# Side-chain replacements in a nanobody against a Pcc1-like subunit

The target was a Pcc1-like subunit from Halobacteria, part of the tRNA-modifying KEOPS complex. Its binding site combined a β-strand with a neighboring helix, and the binder was a 124-residue nanobody.

Target sequence: MARAHDAVLSFSFEDERRARIVERSVRPEVGQIAGDRTTASLDREGETVTVTVSADDLVALRAGINTWSTLVSVGERADAVATGRY

Starting nanobody: QVQLVESGGGLVQPGGSLRLSCAASGFTLRTYFIGWFRQDPGKEREFVAALIRNSDKEAYADSVKGRFTISRDNAKNTLYLQMNNPKPEDTAVYYCARARTSDPYDIDKELAYWGQGTQVTVSS

This is the structural model for those sequences.
């Protein structure tokens, strides 16, 4: 049975370079973080990185949303520090 | 005392628009995971949209992405759902709900605070 719930998280960046850097930062986590109750997929198109979280219940969905938004923010901040943007 | 009160539901034509409001009291919206959920009679509640705590990041169910927009007004402590281009399958009771705690990693707790709901009916 397909998982009962999904959420789409879209993250738009200033340019394609930044989006690609963030994508590369978080893509290794796709297989590492997914648990028995959630899965995630990652896509990038131009300046936008999209994470789709699928979950068995609303508690797991909330956890997945929070986890993946945090991972993208960490990748985004790491790029900002490297370039001096903060 | 935590309270969530939904309003703005009603009958809407396909292709029209409707804006739902959720007035929150007893807590600050920005500091919690909060969102919109919906339920048809006899079915389980379904995720619609949420705001990520302490950010402007938004999450949407795939079925409503591009048509619905979630937002909040921090001064009024009110959550909104703008429903554009509604379809008959969007007919449901819409609830706003908040996580029990502000801890994003407390996965053992369900969404603990729910409003009483507001009915949205999309005519065919």
């Amino acid at each position: 049975m397909a998982r009962a719930h999904d959420a789409v998280l879209s993250f738009s960046f200033e340019d394609e370079r930044r989006a690609r850097i963030v994508e590369r930062s978080v893509r290794p986590e796709v297989g590492q973080i997914a648990g028995d109750r959630t899965t995630a997929s990652l896509d990038r198109e131009g300046e936008t990185v999209t994470v789709t979280v699928s979950a068995d219940d609303l508690v797991a969905l909330r956890a997945g949303i929070n986890t993946w938004s945090t991972l993208v923010s960490v990748g985004e901040r790491a790029d900002a520090v490297a370039t001096g943007r903060y | 005392q935590v309270q969530l009160v939904e309003s703005g539901g009603g009958l809407v034509q396909p292709g029209g628009s409707l804006r739902l409001s959720c007035a929150a009291s007893g807590f600050t919206l920005r500091t919690y995971f909060i969102g919109w959920f919906r339920q048809d009679p006899g079915k389980e509640r379904e995720f619609v949209a949420a705001l990520i705590r302490n950010s402007d990041k938004e999450a949407y169910a795939d079925s409503v992405k591009g048509r619905f927009t979630i937002s909040r007004d921090n001064a009024k402590n009110t959550l909104y759902l703008q429903m554009n281009n509604p379809k008959p399958e969007d007919t449901a009771v819409y609830y706003c709900a908040r996580a029990r705690t502000s801890d994003p990693y407390d996965i053992d707790k369900e969404l603990a605070y729910w409003g009483q709901g507001t009915q949205v009916t999309v005519s065919s």

Both chains are numbered sequentially, without an antibody numbering scheme. The site spanned target H5 to F11 on the strand and L58 to T70 on the helix. Initially, the nanobody's framework lay along the strand and against the helix, CDR2 reached both, and CDR1 and CDR3 met the helix.

All structures and outcomes were computed, with nothing measured in a laboratory. Each design was made from, and compared with, the best so far, called the template. Every replacement was in the nanobody.

1. The first design carried A59L/A99V. In CDR2, A59 had packed against target L9 and I65, while A99 in CDR3 lay against target R62. The pair was predicted to bind far worse, and the starting nanobody remained the template. No reliable pose emerged. One or both alanines may have occupied spaces too tight for a larger, branched side chain.

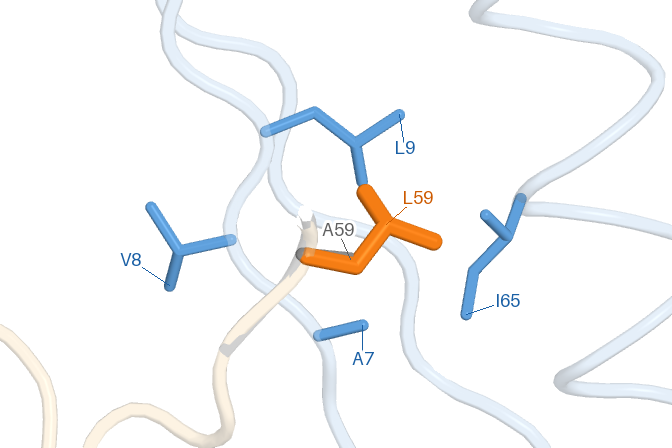
A59L overlaid on the earlier pose near target A7, V8, L9 and I65, with the old side chain gray, the new one orange and target residues blue. Each close-up shows one of several predicted models, with close polar atoms joined by dashes; a bond that most other predictions lack is treated as absent in the text.

2. K57T/K109Q replaced a CDR2 lysine resting on target F11 and a CDR3 lysine that grazed target V59 and R62. The design was predicted to bind better and became the template. T57 kept the F11 contact, while Q109 packed on target A63 and hydrogen-bonded to R62 and N66. Nanobody Y105 also gained a hydrogen bond to target T70. A neutral amide plausibly suited the surroundings of the positive R62 better than lysine, though the threonine may have contributed too.

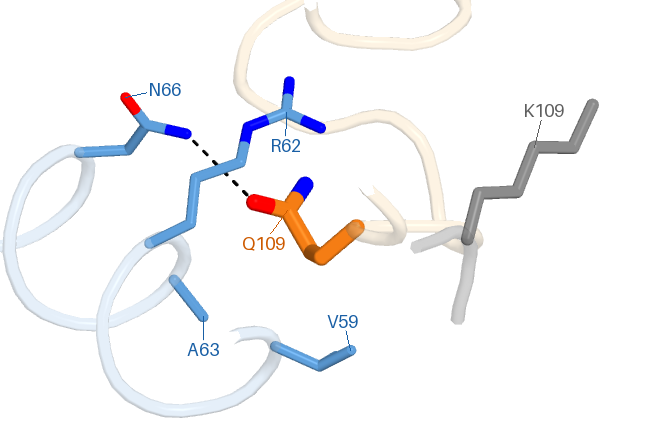
K109Q near target V59, R62, A63 and N66, with the old nanobody overlaid on the new pose.

3. In T57D/Y105M, the threonine had touched target F11, and the CDR3 tyrosine had packed against and hydrogen-bonded to target T70. Predicted binding was about the same, so the template stayed. D57 still met F11, but M105 only brushed T70. New contacts, including a backbone hydrogen bond from nanobody E58 to target S10, may have offset that loss.

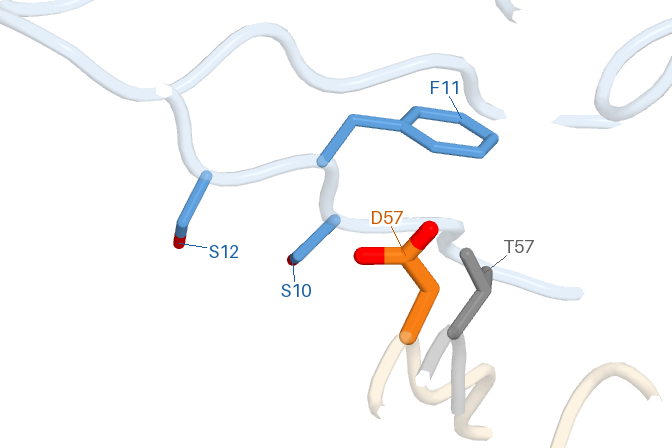
T57D beside target S10, F11 and S12.

4. F33L/I52V altered F33 in CDR1, which lay against target R62 and I65, and I52 in CDR2, which touched target S69. The replacements were predicted to destabilize the complex and were dropped. Both smaller residues kept their partners, but nanobody P104 lost its backbone hydrogen bond to target N66. Leucine may have covered the flat parts of the arginine less well than a ring, although this design could not separate the two replacements.

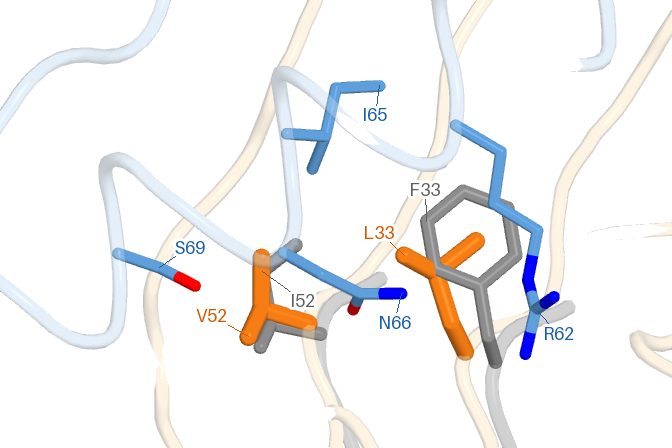
F33L and I52V with target R62, I65, N66 and S69.

5. R53Q/N54D changed two CDR2 residues that had no consistent contact with the target. This pair was predicted to stabilize the complex and was carried forward. Q53 formed a hydrogen bond to target N66, whereas D54 stayed out of contact. The gain could have come from that pairing of amides, or from making the loop less positive near target R62.

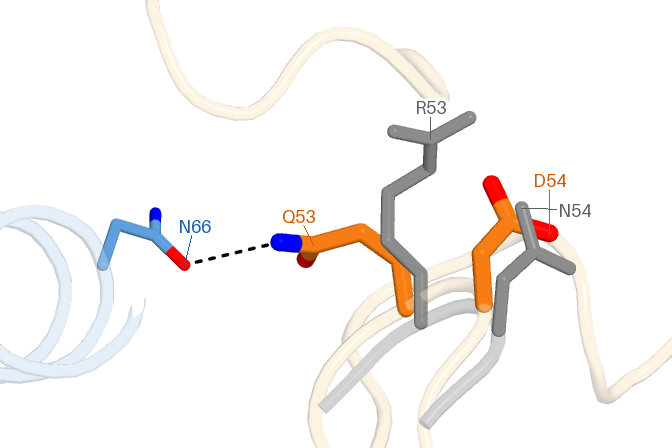
R53Q and N54D near target N66.

6. Next came F33W/P104L/Y105F. F33 had packed on target R62 and I65, P104 had met target N66 through packing and a backbone hydrogen bond, and Y105 had bonded to target T70. The prediction was essentially unchanged, as was the template. W33 stayed on R62 and hydrogen-bonded to N66, while nanobody Q53 lost its bond to that residue. L104 preserved the proline's contacts, and F105 packed on target N66, T67 and T70. Gains and losses apparently balanced.

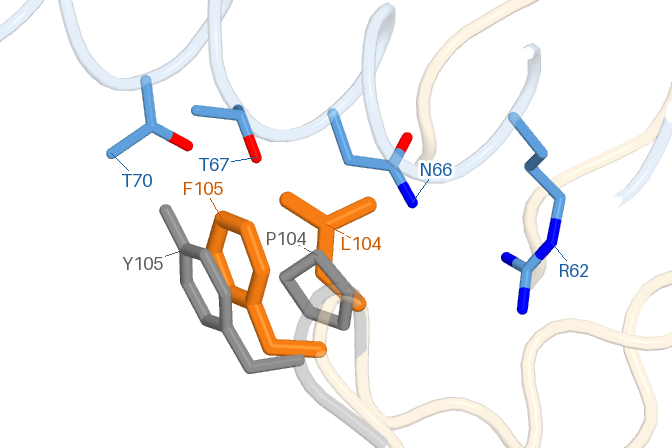
Y105F and P104L with target R62, N66, T67 and T70.

7. F33I/D103I put isoleucine in place of both the ring on target R62 and I65 and a CDR3 aspartate at the fringe of R62. Binding was predicted to be far worse, and the design was discarded. It had no trustworthy pose from which to read contacts. A β-branched side chain may have been a poor substitute for the flat ring, and burying or exposing isoleucine in place of a charge could also have disturbed CDR3.

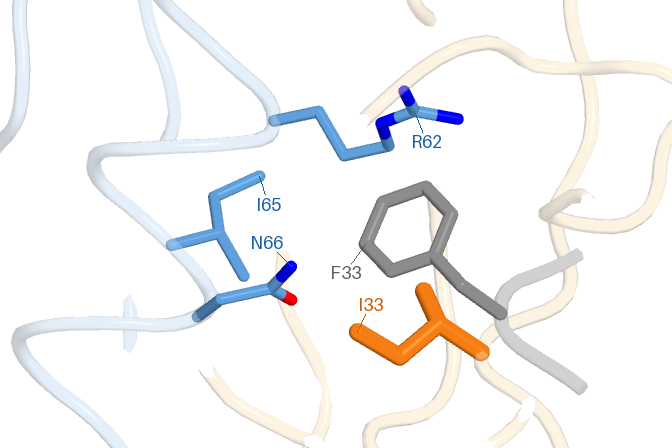
F33I near target R62, I65 and N66.

8. F33W/E110D enlarged the ring against target R62 and I65 and shortened a CDR3 glutamate that packed on target V59. The complex was predicted to be about as stable as the template, which was retained. W33 again packed on R62 and bonded to target N66 as Q53 let go. D110 only skimmed V59 and R62. The tryptophan seemed to exchange one hydrogen bond for another.

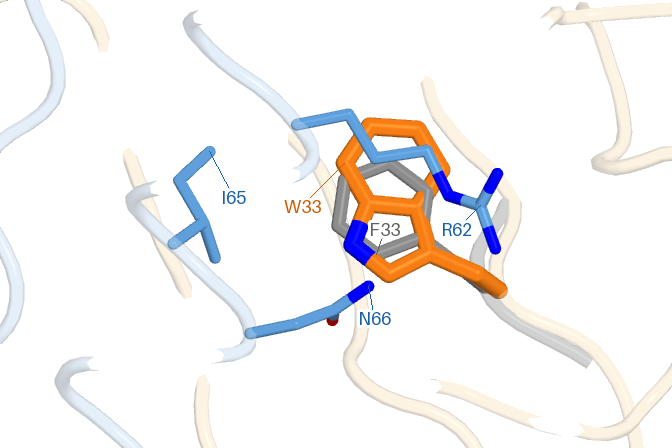
F33W with target R62, I65 and N66.

9. Y105F/L111R involved the tyrosine bonded to target T70 and a CDR3 leucine that scarcely reached target R62. Predicted binding held level, and neither replacement was kept. F105 and R111 made no steady target contact, but nanobody D106 gained a backbone hydrogen bond to R62, and I107 packed on target V59 and R62. CDR3 appeared able to compensate by redistributing its contacts.

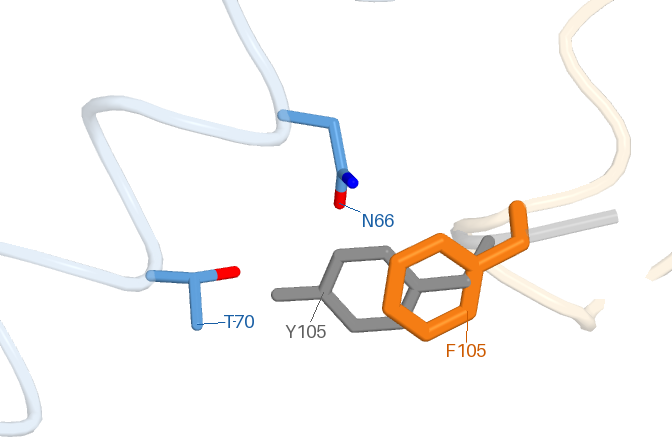
Y105F near target N66 and T70.

10. F33G/D108Y removed the side chain lying on target R62 and I65 and replaced a CDR3 aspartate that lightly touched R62. The design was predicted to bind worse and was set aside. G33 made no lasting contact, and nanobody Q53 and P104 lost their hold on target N66. Y108 did pack on target V59 and A63, but this evidently did not make up for the missing ring, the missing acid or both.

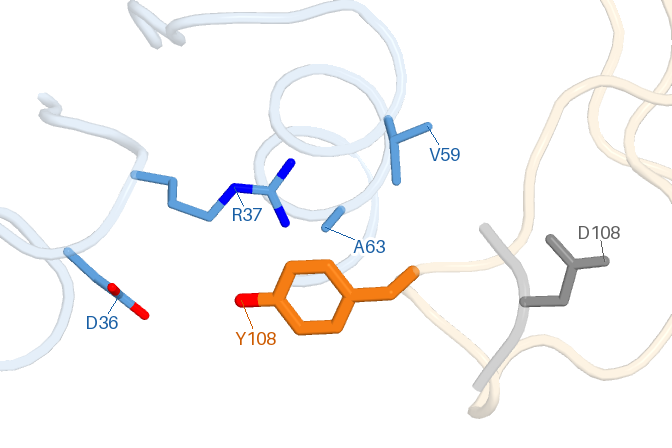
D108Y near target D36, R37, V59 and A63, with the old nanobody overlaid on the new pose.

11. In F33T/A99V, the phenylalanine had covered target R62 and I65, while the alanine by now only grazed R62. The pair was predicted to destabilize the complex severely, leaving the template in place. No dependable pose was found. Both designs containing A99V had now lost their pose, suggesting little room there, but losing the ring was an equally plausible cause here.

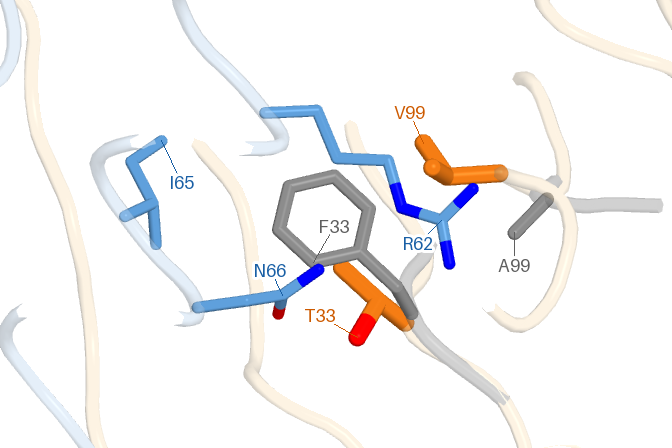
F33T and A99V overlaid on the earlier pose near target R62, I65 and N66.

12. F33Y/D103P added a hydroxyl to the ring on target R62 and I65 and replaced the aspartate marginally touching R62. The predicted effect was neutral, so the template stood. Y33 kept the ring's contacts, and P103 had no steady partner. Nanobody D106 formed a salt bridge with R62, while Q53 and P104 released target N66. That D103 could be spared pointed toward F33I as the problem in design 7, although proline and isoleucine are hardly equivalent.

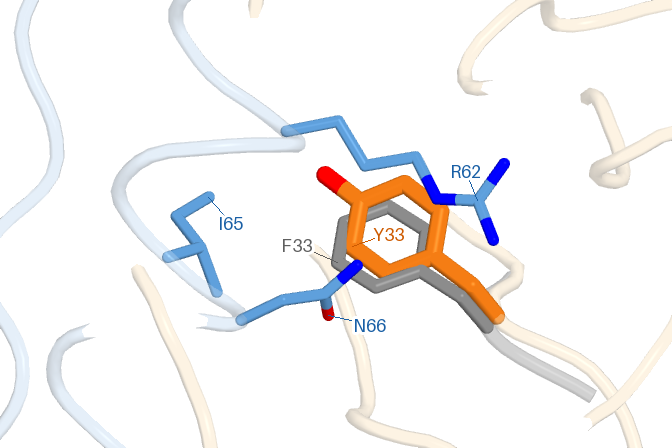
F33Y with target R62, I65 and N66.

13. I52F/T57K enlarged two CDR2 residues: I52, which in this template packed on target I65, and T57, which touched target F11. The design was predicted to bind worse and was not adopted. F52 reached target L9, I65 and S69, but K57 left F11 and only brushed target S73. Q53 also lost its bond to target N66. The larger ring may have crowded the loop, or the restored lysine may have fitted less well than threonine.

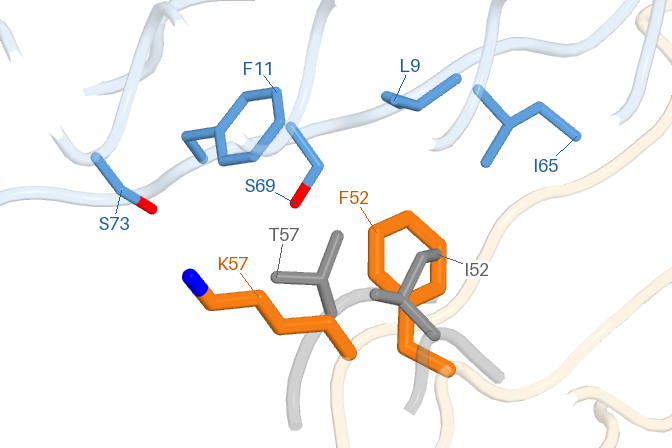
I52F and T57K with target L9, F11, I65, S69 and S73.

14. I52V/E58L/E110G changed the isoleucine on target I65, a CDR2 glutamate skirting target V8, L9 and S10, and the glutamate on target V59. Together they were predicted to bind better, and this became the template. V52 packed on target S69, L58 remained peripheral, and G110 made a backbone hydrogen bond to target R62. Nanobody T57 gained a hydrogen bond to S69, and F47 and A59 packed on I65. Smaller side chains may have let the loops settle closer, though no replacement was isolated. The presence of I52V here also cast suspicion on F33L in design 4.

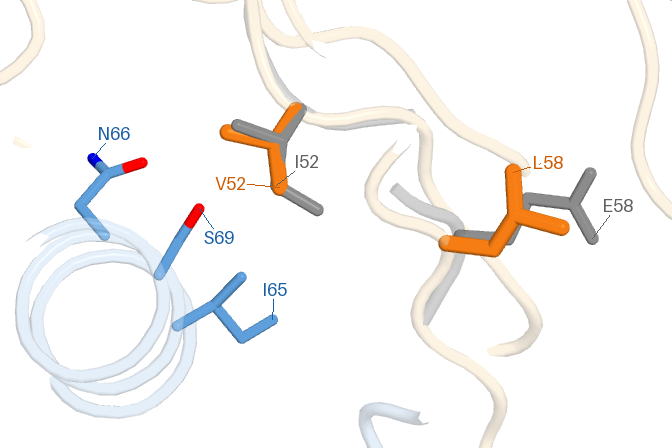
I52V and E58L with target I65, N66 and S69 shown.

15. T57E/Q109Y replaced two well-connected residues. T57 had packed on target L9 and F11 and bonded to S69, while Q109 had packed on target A63 and bonded to R62 and N66. Predicted binding was far worse, and the design was rejected. E57 retained only F11, Y109 had no stable contact, and nanobody Q53 and G110 lost their hydrogen bonds. The larger side chains probably could not reproduce the close polar fit of threonine and glutamine.

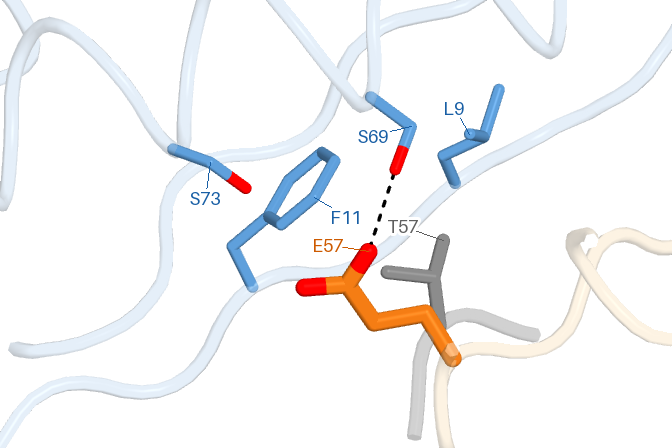
T57E near target L9, F11, S69 and S73.

16. Y105M/D108N altered the tyrosine bonded to target T70 and the aspartate at the edge of target R62. The pair was predicted to destabilize the complex and was not retained. M105 lost steady contact, N108 merely grazed target V59, and nanobody Q53 and P104 lost their bonds to target N66. Y105M had been tolerated in design 3, whereas both designs lacking D108 fell behind. Its negative charge may have helped near R62, though its sparse contacts did not establish this.

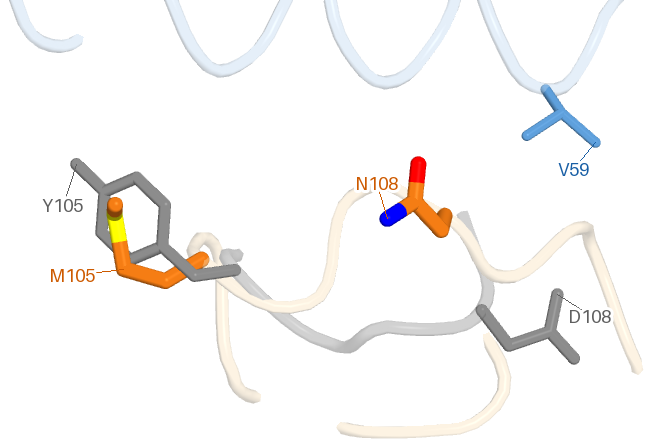
D108N and Y105M with target V59 shown, the old nanobody overlaid on the new pose.

17. F33Y/S55T/T101S changed the ring on target R62 and I65, a CDR2 serine just reaching target S69, and a CDR3 threonine with no regular contact. Predicted binding was much the same, and the template was kept. Y33 preserved the ring's packing, T55 brushed S69, and S101 brushed R62. These conservative replacements apparently left the interface intact.

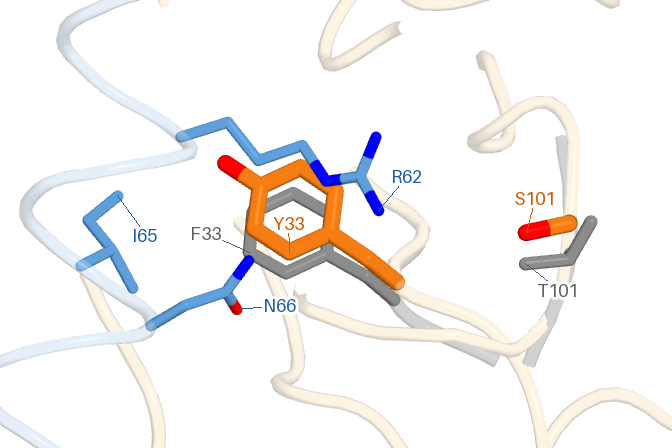
F33Y and T101S with target R62, I65 and N66.

The best overall was design 14, which had a confidently modelled interface and was predicted to bind far better than the starting nanobody. It carried I52V/R53Q/N54D/K57T/E58L/K109Q/E110G.

Final nanobody: QVQLVESGGGLVQPGGSLRLSCAASGFTLRTYFIGWFRQDPGKEREFVAALVQDSDTLAYADSVKGRFTISRDNAKNTLYLQMNNPKPEDTAVYYCARARTSDPYDIDQGLAYWGQGTQVTVSS

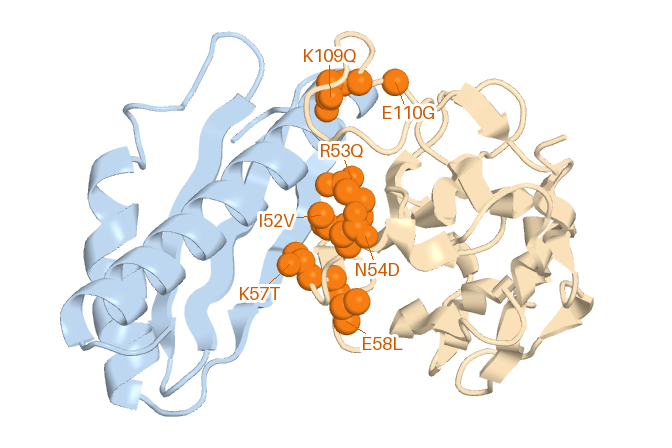
The final complex, with the target pale blue, the nanobody pale orange and side chains that differ from the start as orange spheres.

On the target's helix, the predictions favored an aromatic ring at nanobody position 33 against target R62 and I65, whether phenylalanine or tyrosine, with tryptophan also tolerated. Framework F37 and F47 covered the hydrophobic patch of target L58, A7, L61 and I65. Neutral polar groups suited target R62 and N66, notably nanobody Q109, Q53 and the backbones of P104 and G110, although the Q53 bond could be traded for other contacts.

Along the target's strand, nanobody Y60, D62 and K65 hydrogen-bonded to target V8, D6 and S10, respectively, and were never varied. Between strand and helix, the predictions favored compact side chains: V52, A59 and a short polar residue at 57, where threonine reached target L9, F11 and S69. Nanobody positions 103 to 105 were more forgiving.

The predictions argued against nonaromatic residues at 33, added bulk at 52, 59, 99 or 109, long charged side chains at 57, and removing D108. Because every design combined replacements, each of these preferences remains an inference.